User: The target is the phage ABA sandwich domain-containing protein from Desulfosporosinus.

Target sequence: MKQRISTDQIQQLTAQQRDKLKEWWMPSFGDLFVFEDYCDENLFDTEDEININFFNAKIKPFSLPLLSVGQCLSLLAPYNPKLSFESNGLWHLEIQVKNDQKIYMEKDPIDVLFQAVKLVIS

Starting nanobody, numbered sequentially: QVQLVESGGGLVQPRGSLRLSCAASGFTLRTYFVSWYRQAPGKEREMVSTIYVRRDITNYSDSVKGRFTISRDNAKNTVYLHMNSLKPEDTAVYYCNAHRVVRLPWGQGTQVTVSS

Folding the sequences together gives this model.
Amino acid sequence: MKQRISTDQIQQLTAQQRDKLKEWWMPSFGDLFVFEDYCDENLFDTEDEININFFNAKIKPFSLPLLSVGQCLSLLAPYNPKLSFESNGLWHLEIQVKNDQKIYMEKDPIDVLFQAVKLVIS
Amino acid sequence: QVQLVESGGGLVQPRGSLRLSCAASGFTLRTYFVSWYRQAPGKEREMVSTIYVRRDITNYSDSVKGRFTISRDNAKNTVYLHMNSLKPEDTAVYYCNAHRVVRLPWGQGTQVTVSS
């Protein structure tokens, strides 16, 4: 079971979506990220204010977070996410975007969350 | 075998200079963050300087900013710490370490002693 958005999924994002994702992301200890020009995974592993300020000023502008399940849900919180595993063997996600209900279904929870994230950061 | 080896330490006079080397074998540093740390007796290990090798993006602790310069030599698969204007407070064992997701094991370090 996948725990985070993959580098392949990150590569699907448009420039506008990437900017919105960077703007939302507040790097914290344990976050994974990739550089936009080289998709090797990296760990954000500091709680020190000086290193956090360096990262935000010098590294974050070239970086995208590999969102965890929890981070995806936090990003989706304004859209009233309802995530469930159904008897058909699929994960279901319902979100509300304006007055419309959007429904996604996938075998992995991160994949269903990524489809919704991709919509709301458009 | 994946390994980082620190070298270049020694005894120097105050206001002197040294160049430390962090040489990698068994892997390529280019896509890593490489950091220099130091540990004086009875103190916790502290960050001195960091480089993201691929983009040559550098950071320094406040205590060394303006005096130390971190640099890379991709052809030699090595990162350097150029230390100038050394002070007795810089006396420590200096370690380099590299990471992306998982930190590599700490090496033996290299001793730097600045005599008063």

All structures and binding outcomes here are computed rather than measured.

What does p.His99Arg do in the binder?

Expert: It is predicted to be beneficial, and this mutant becomes the current lead. In CDR3, His99 only grazes target Leu43 and Asp45. Arginine hydrogen-bonds to the target's Leu43 backbone and forms a salt bridge with its Glu49, suggesting that a long, positive side chain suits this acidic patch.

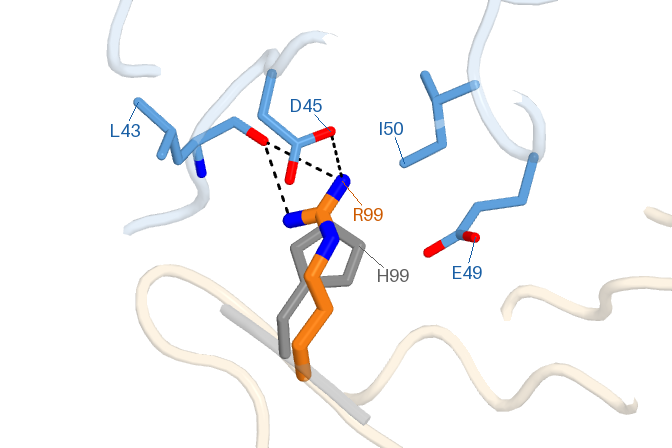
Binder p.His99Arg, old side chain gray and new orange, with target Leu43, Asp45, Glu49 and Ile50 in blue. These views use one predicted model apiece and draw its polar contacts as dashes; the text goes by what most predictions agree on, which may be fewer bonds.

User: What about p.Phe33Leu in CDR1?

Expert: The predicted effect is strongly negative. The binder's ring rests against target Phe33, Phe35, Ile50 and Ile59. Leucine yields no reliable model of the complex, so the cause is unclear.

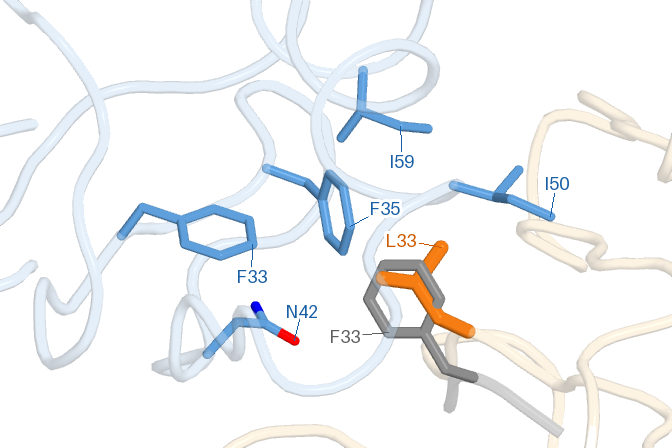
Binder p.Phe33Leu beside target Phe33, Phe35, Ile50 and Ile59.

User: And p.Arg100Tyr in CDR3?

Expert: It is predicted to be highly deleterious. Arg100 makes a salt bridge with target Asp40 and a backbone hydrogen bond with target Leu43. The mutant cannot be placed confidently, perhaps because tyrosine lacks the positive charge.

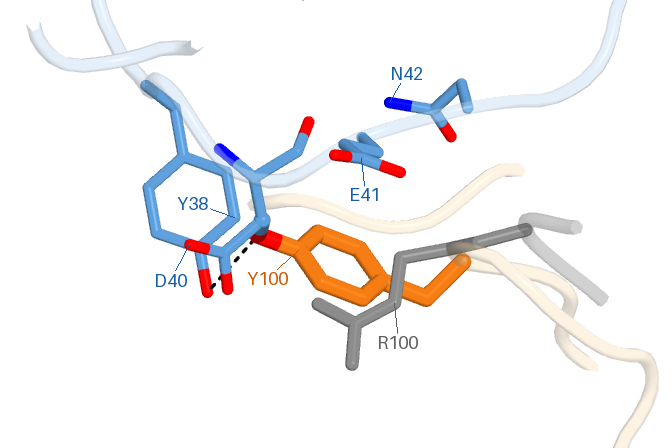
Binder p.Arg100Tyr near target Asp40 and Asn42.

User: How does p.Arg103His fare?

Expert: It is predicted to be neutral, so the current lead stays. This CDR3 residue trades salt bridges with target Glu47 and Glu49 for a hydrogen bond to target Asp45. Binder Arg99 picks up Glu47, which may compensate.

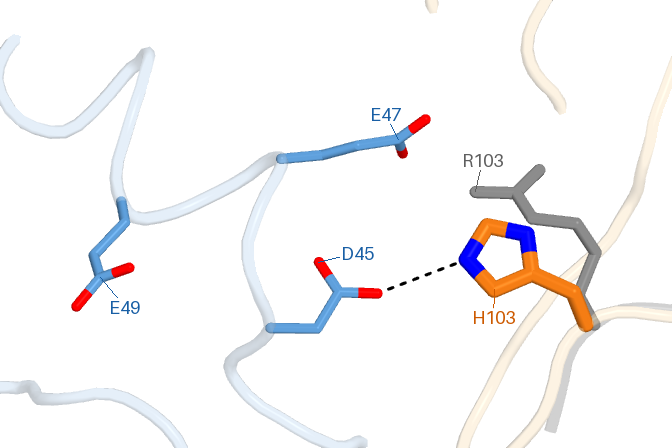
Binder p.Arg103His with target Asp45, Glu47 and Glu49.

User: What about p.Ser35Gln with p.Arg100Lys?

Expert: The pair is predicted to be helpful and is carried forward. Lys100 preserves the salt bridge to target Asp40 and the backbone bond to target Leu43. In CDR1, position 35 shifts its faint contact from target Glu49 to Glu47. Binder Arg103 also gains a salt bridge to target Asp45, but neither substitution can be credited alone.

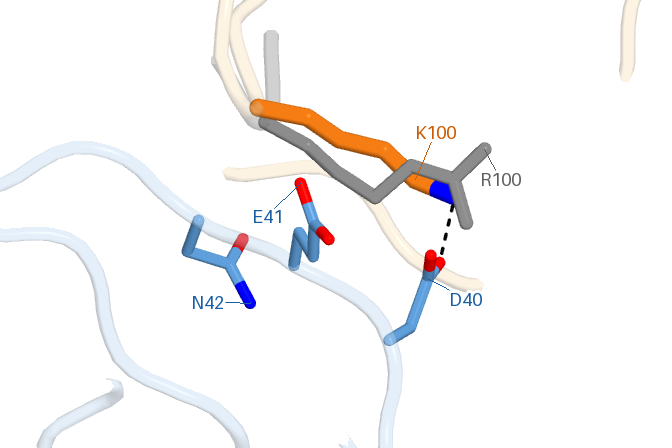
Binder p.Arg100Lys beside target Asp40, Glu41 and Asn42.

User: And p.Arg30Lys with p.Ile57Pro?

Expert: Together they are predicted to be very harmful. Position 30 in CDR1 has no stable target contact either way. In CDR2, proline retains isoleucine's contacts with target Phe54 and Ile59 but loses Lys58, and its rigid ring may distort the binder's backbone.

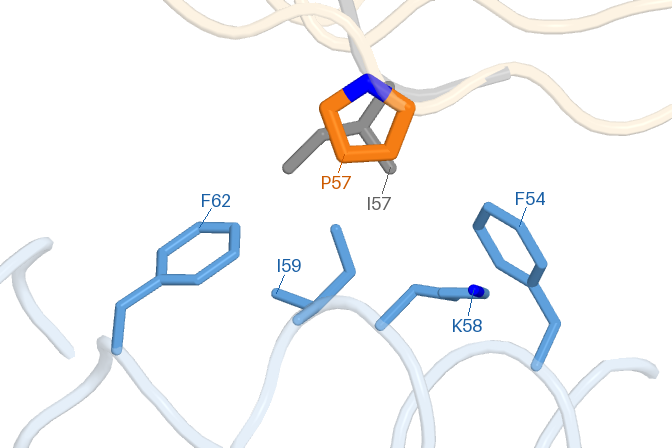
Binder p.Ile57Pro against target Phe54, Lys58, Ile59 and Phe62.

User: What do p.Arg30Glu and p.Asn59Asp do?

Expert: Their predicted effect is negative. Position 30 still lacks a steady partner, and CDR2 residue 59 still lies against target Phe54, but binder Arg99 loses its salt bridge to target Asp45. Both substitutions make the binder more negative, plausibly a poor match for this acidic surface.

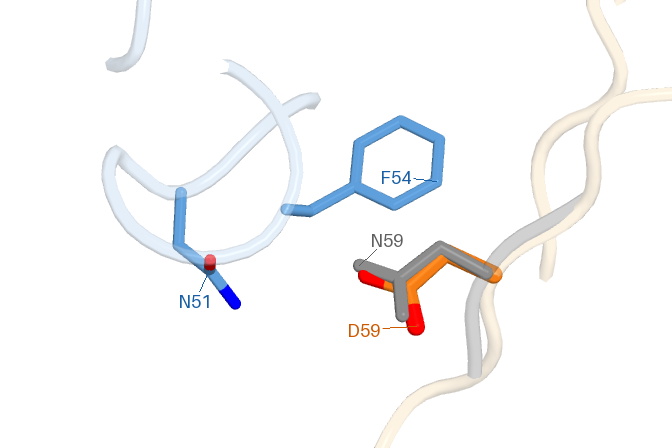
Binder p.Asn59Asp near target Asn51 and Phe54.

User: How about p.Tyr52Pro with p.Arg103Ala?

Expert: This mutant is predicted to be deleterious, and it docks differently. CDR2 residue 52 moves from target Phe35 to Phe62, while residue 103 loses its salt bridge to target Asp45 and merely brushes target Asn51. Either change could be responsible.

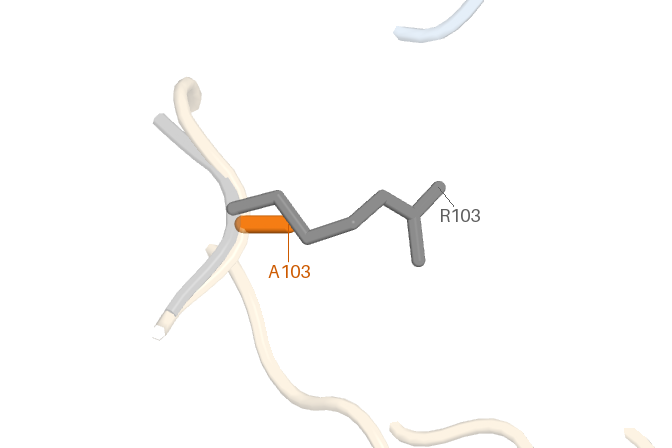
Binder p.Arg103Ala, with the old binder overlaid on the new pose and no target residue close enough to draw.

User: And p.Arg55Phe with p.Ile57Val, both in CDR2?

Expert: A large negative effect is predicted. Residue 55 keeps touching target Phe35 but loses target Phe62 and the salt bridge to Asp37. The shorter Val57 no longer reaches target Ile59. Lost charge pairing and thinner hydrophobic packing may both contribute.

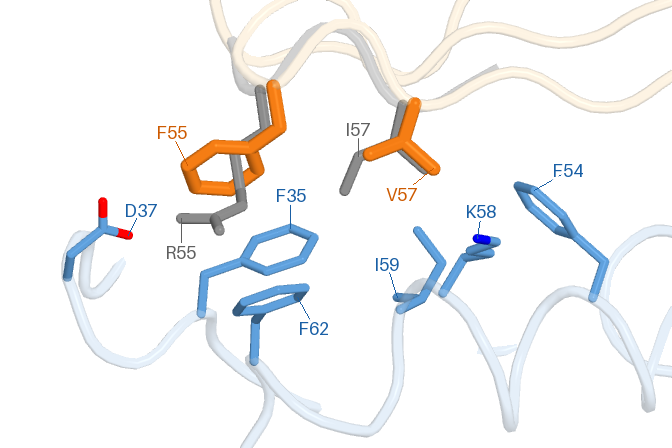
Binder p.Arg55Phe and p.Ile57Val with target Phe35, Asp37, Phe54, Ile59 and Phe62.

User: What does p.Arg54Ser do?

Expert: It is predicted to be harmful. Serine at this CDR2 position maintains contact with target Tyr38 but gives up the salt bridge to target Asp37, the likely cost.

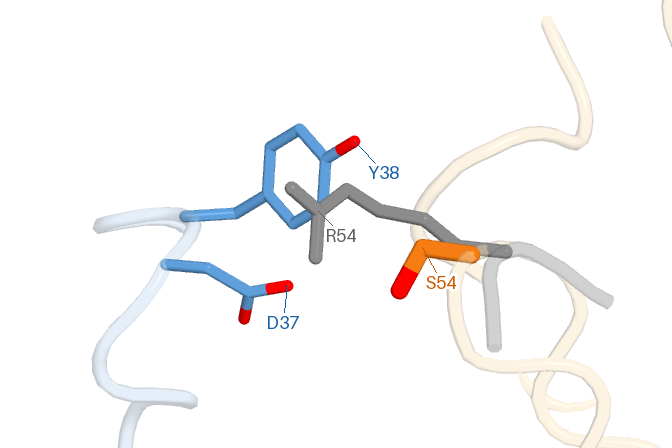
Binder p.Arg54Ser beside target Asp37 and Tyr38.

User: What about p.Phe33Ser?

Expert: The predicted effect is positive, making this the current lead. The ring's packing against target Phe33, Phe35 and Ile59 shrinks to a light touch on Phe35. However, binder Tyr52 gains a hydrogen bond to target Glu49, and framework Met47 meets target Asp48 and Ile50. A small, polar residue may let the interface resettle in a way leucine does not.

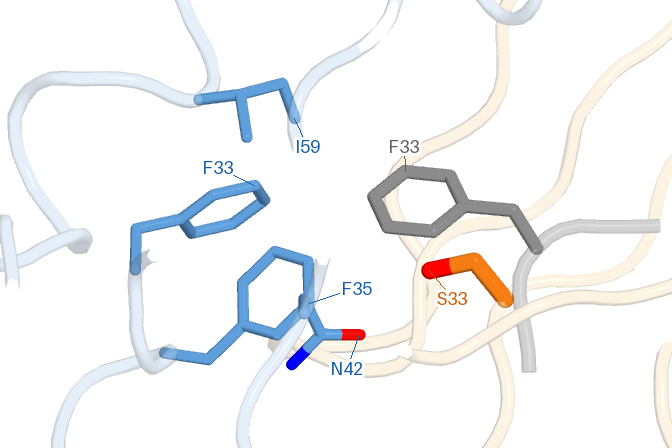
Binder p.Phe33Ser near target Phe33, Phe35 and Ile59.

User: And p.Thr31Ser with p.Asn59Gln?

Expert: They are predicted to be deleterious. CDR1 residue 31 remains marginal, while Gln59 keeps target Ile50 and Phe54 and adds a hydrogen bond to the target's Asn51 backbone. Binder Arg99 loses packing against target Leu43, but the contacts do not clearly explain the result.

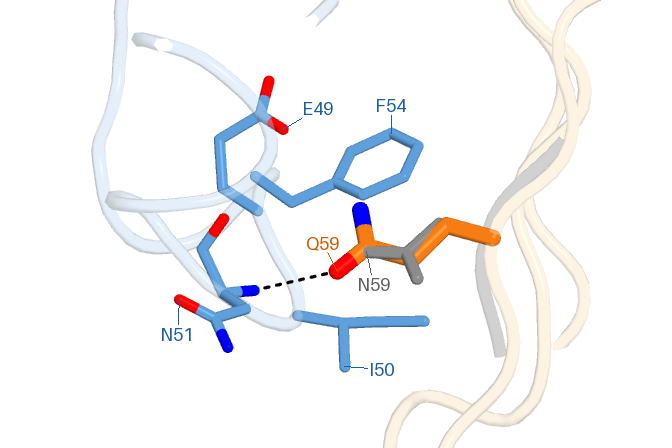
Binder p.Asn59Gln with target Ile50, Asn51 and Phe54.

User: How does p.Thr50Tyr in CDR2 fare?

Expert: It is predicted to be severely harmful. Threonine skims target Asp48 and Ile50, and tyrosine skims only Asp48. Binder Met47 loses those same residues, and binder Tyr52 switches its hydrogen bond from target Glu49 to Asp48. The rigid ring may displace its neighbours.

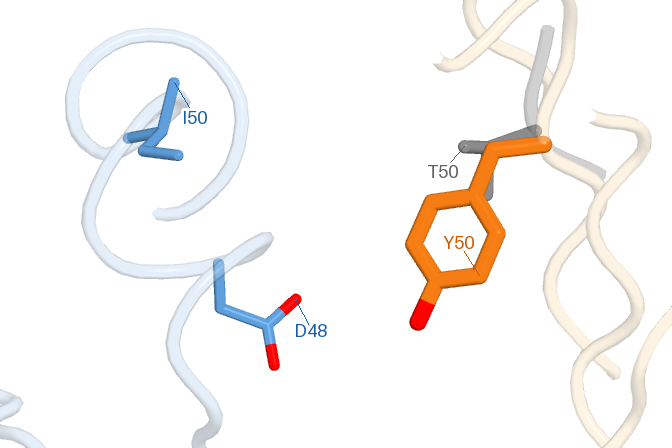
Binder p.Thr50Tyr beside target Asp48 and Ile50.

User: What about p.Thr50Arg with p.Arg54Ser?

Expert: This combination is predicted to be beneficial, and both substitutions join the current lead. Arg50 lies against target Asp48, hydrogen-bonds to its backbone and forms a salt bridge with target Glu49. Residue 54 keeps target Phe35 but loses Phe62. Arg54 already lacks its bridge to target Asp37 in this background, so serine may cost less than before, though the separate effects are unknown.

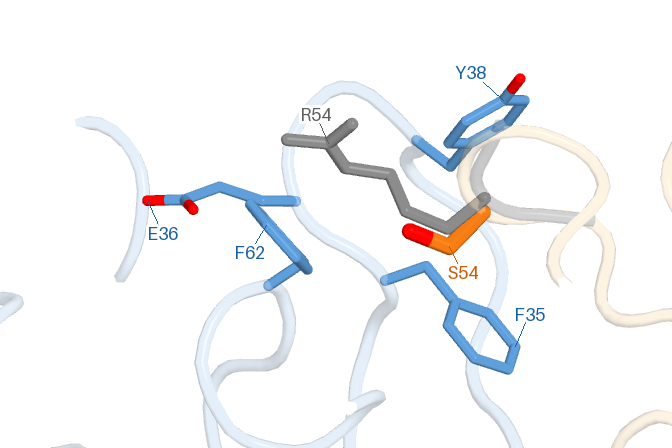
Binder p.Arg54Ser near target Phe35, Tyr38 and Phe62.

User: And p.Tyr52His?

Expert: Its predicted effect is sharply negative. Tyr52 nestles against target Phe35, Phe54 and Ile59 while hydrogen-bonding to target Glu49. No dependable pose emerges with histidine, which may be too small and polar to fill both roles.

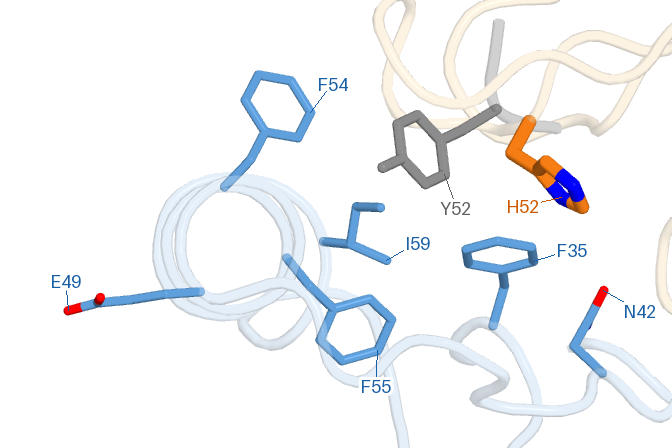
Binder p.Tyr52His among target Phe35, Glu49, Phe54 and Ile59.

User: What do p.Arg50Lys and p.Ser54Phe do?

Expert: They are predicted to be harmless but bring no clear gain, so neither is kept. Lysine retains the bond to the target's Asp48 backbone and the bridge to its Glu49, suggesting either positive residue serves. Binder Phe54 gains contact with target Phe62 as binder Arg55 loses it.

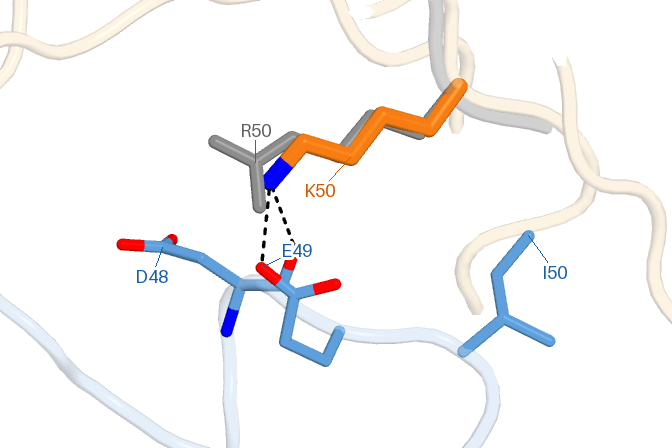
Binder p.Arg50Lys with target Asp48, Glu49 and Ile50.

User: Which design is best overall, and what does this target want?

Expert: The best carries p.Phe33Ser, p.Ser35Gln, p.Thr50Arg, p.Arg54Ser, p.His99Arg and p.Arg100Lys. Its predicted binding is far better than the starting nanobody's, with a confidently modelled interface.

Its sequence: QVQLVESGGGLVQPRGSLRLSCAASGFTLRTYSVQWYRQAPGKEREMVSRIYVSRDITNYSDSVKGRFTISRDNAKNTVYLHMNSLKPEDTAVYYCNARKVVRLPWGQGTQVTVSS

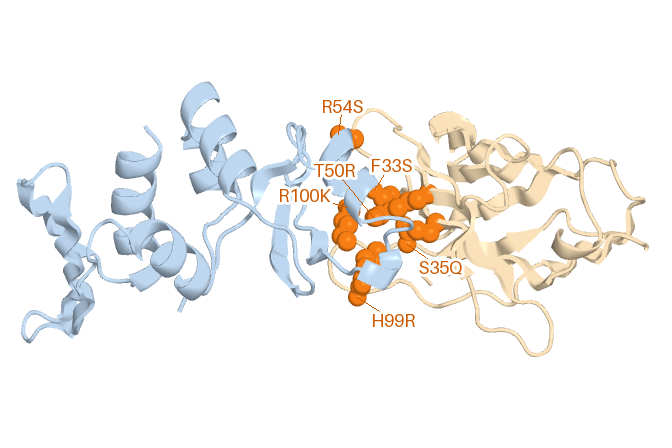
The final complex, target pale blue and binder pale orange, with side chains changed from the start as orange spheres.

The predictions favor long, positive side chains facing the target's acidic residues: arginine or lysine at binder position 50 for target Glu49, either at position 100 for target Asp40, and arginine at 99 for target Asp45 and Asp48. Binder Arg103 shares that patch, although histidine is tolerated there in an earlier lead.

They also favor covering the target's hydrophobic Phe35, Phe54, Ile59 and Phe62 with binder Tyr52 and Ile57, alongside a small serine at binder position 33.

They disfavor leucine at binder position 33, tyrosine at 50 or 100, and histidine at 52. Proline in CDR2 and added negative charge also look unfavorable, though that evidence comes only from paired substitutions.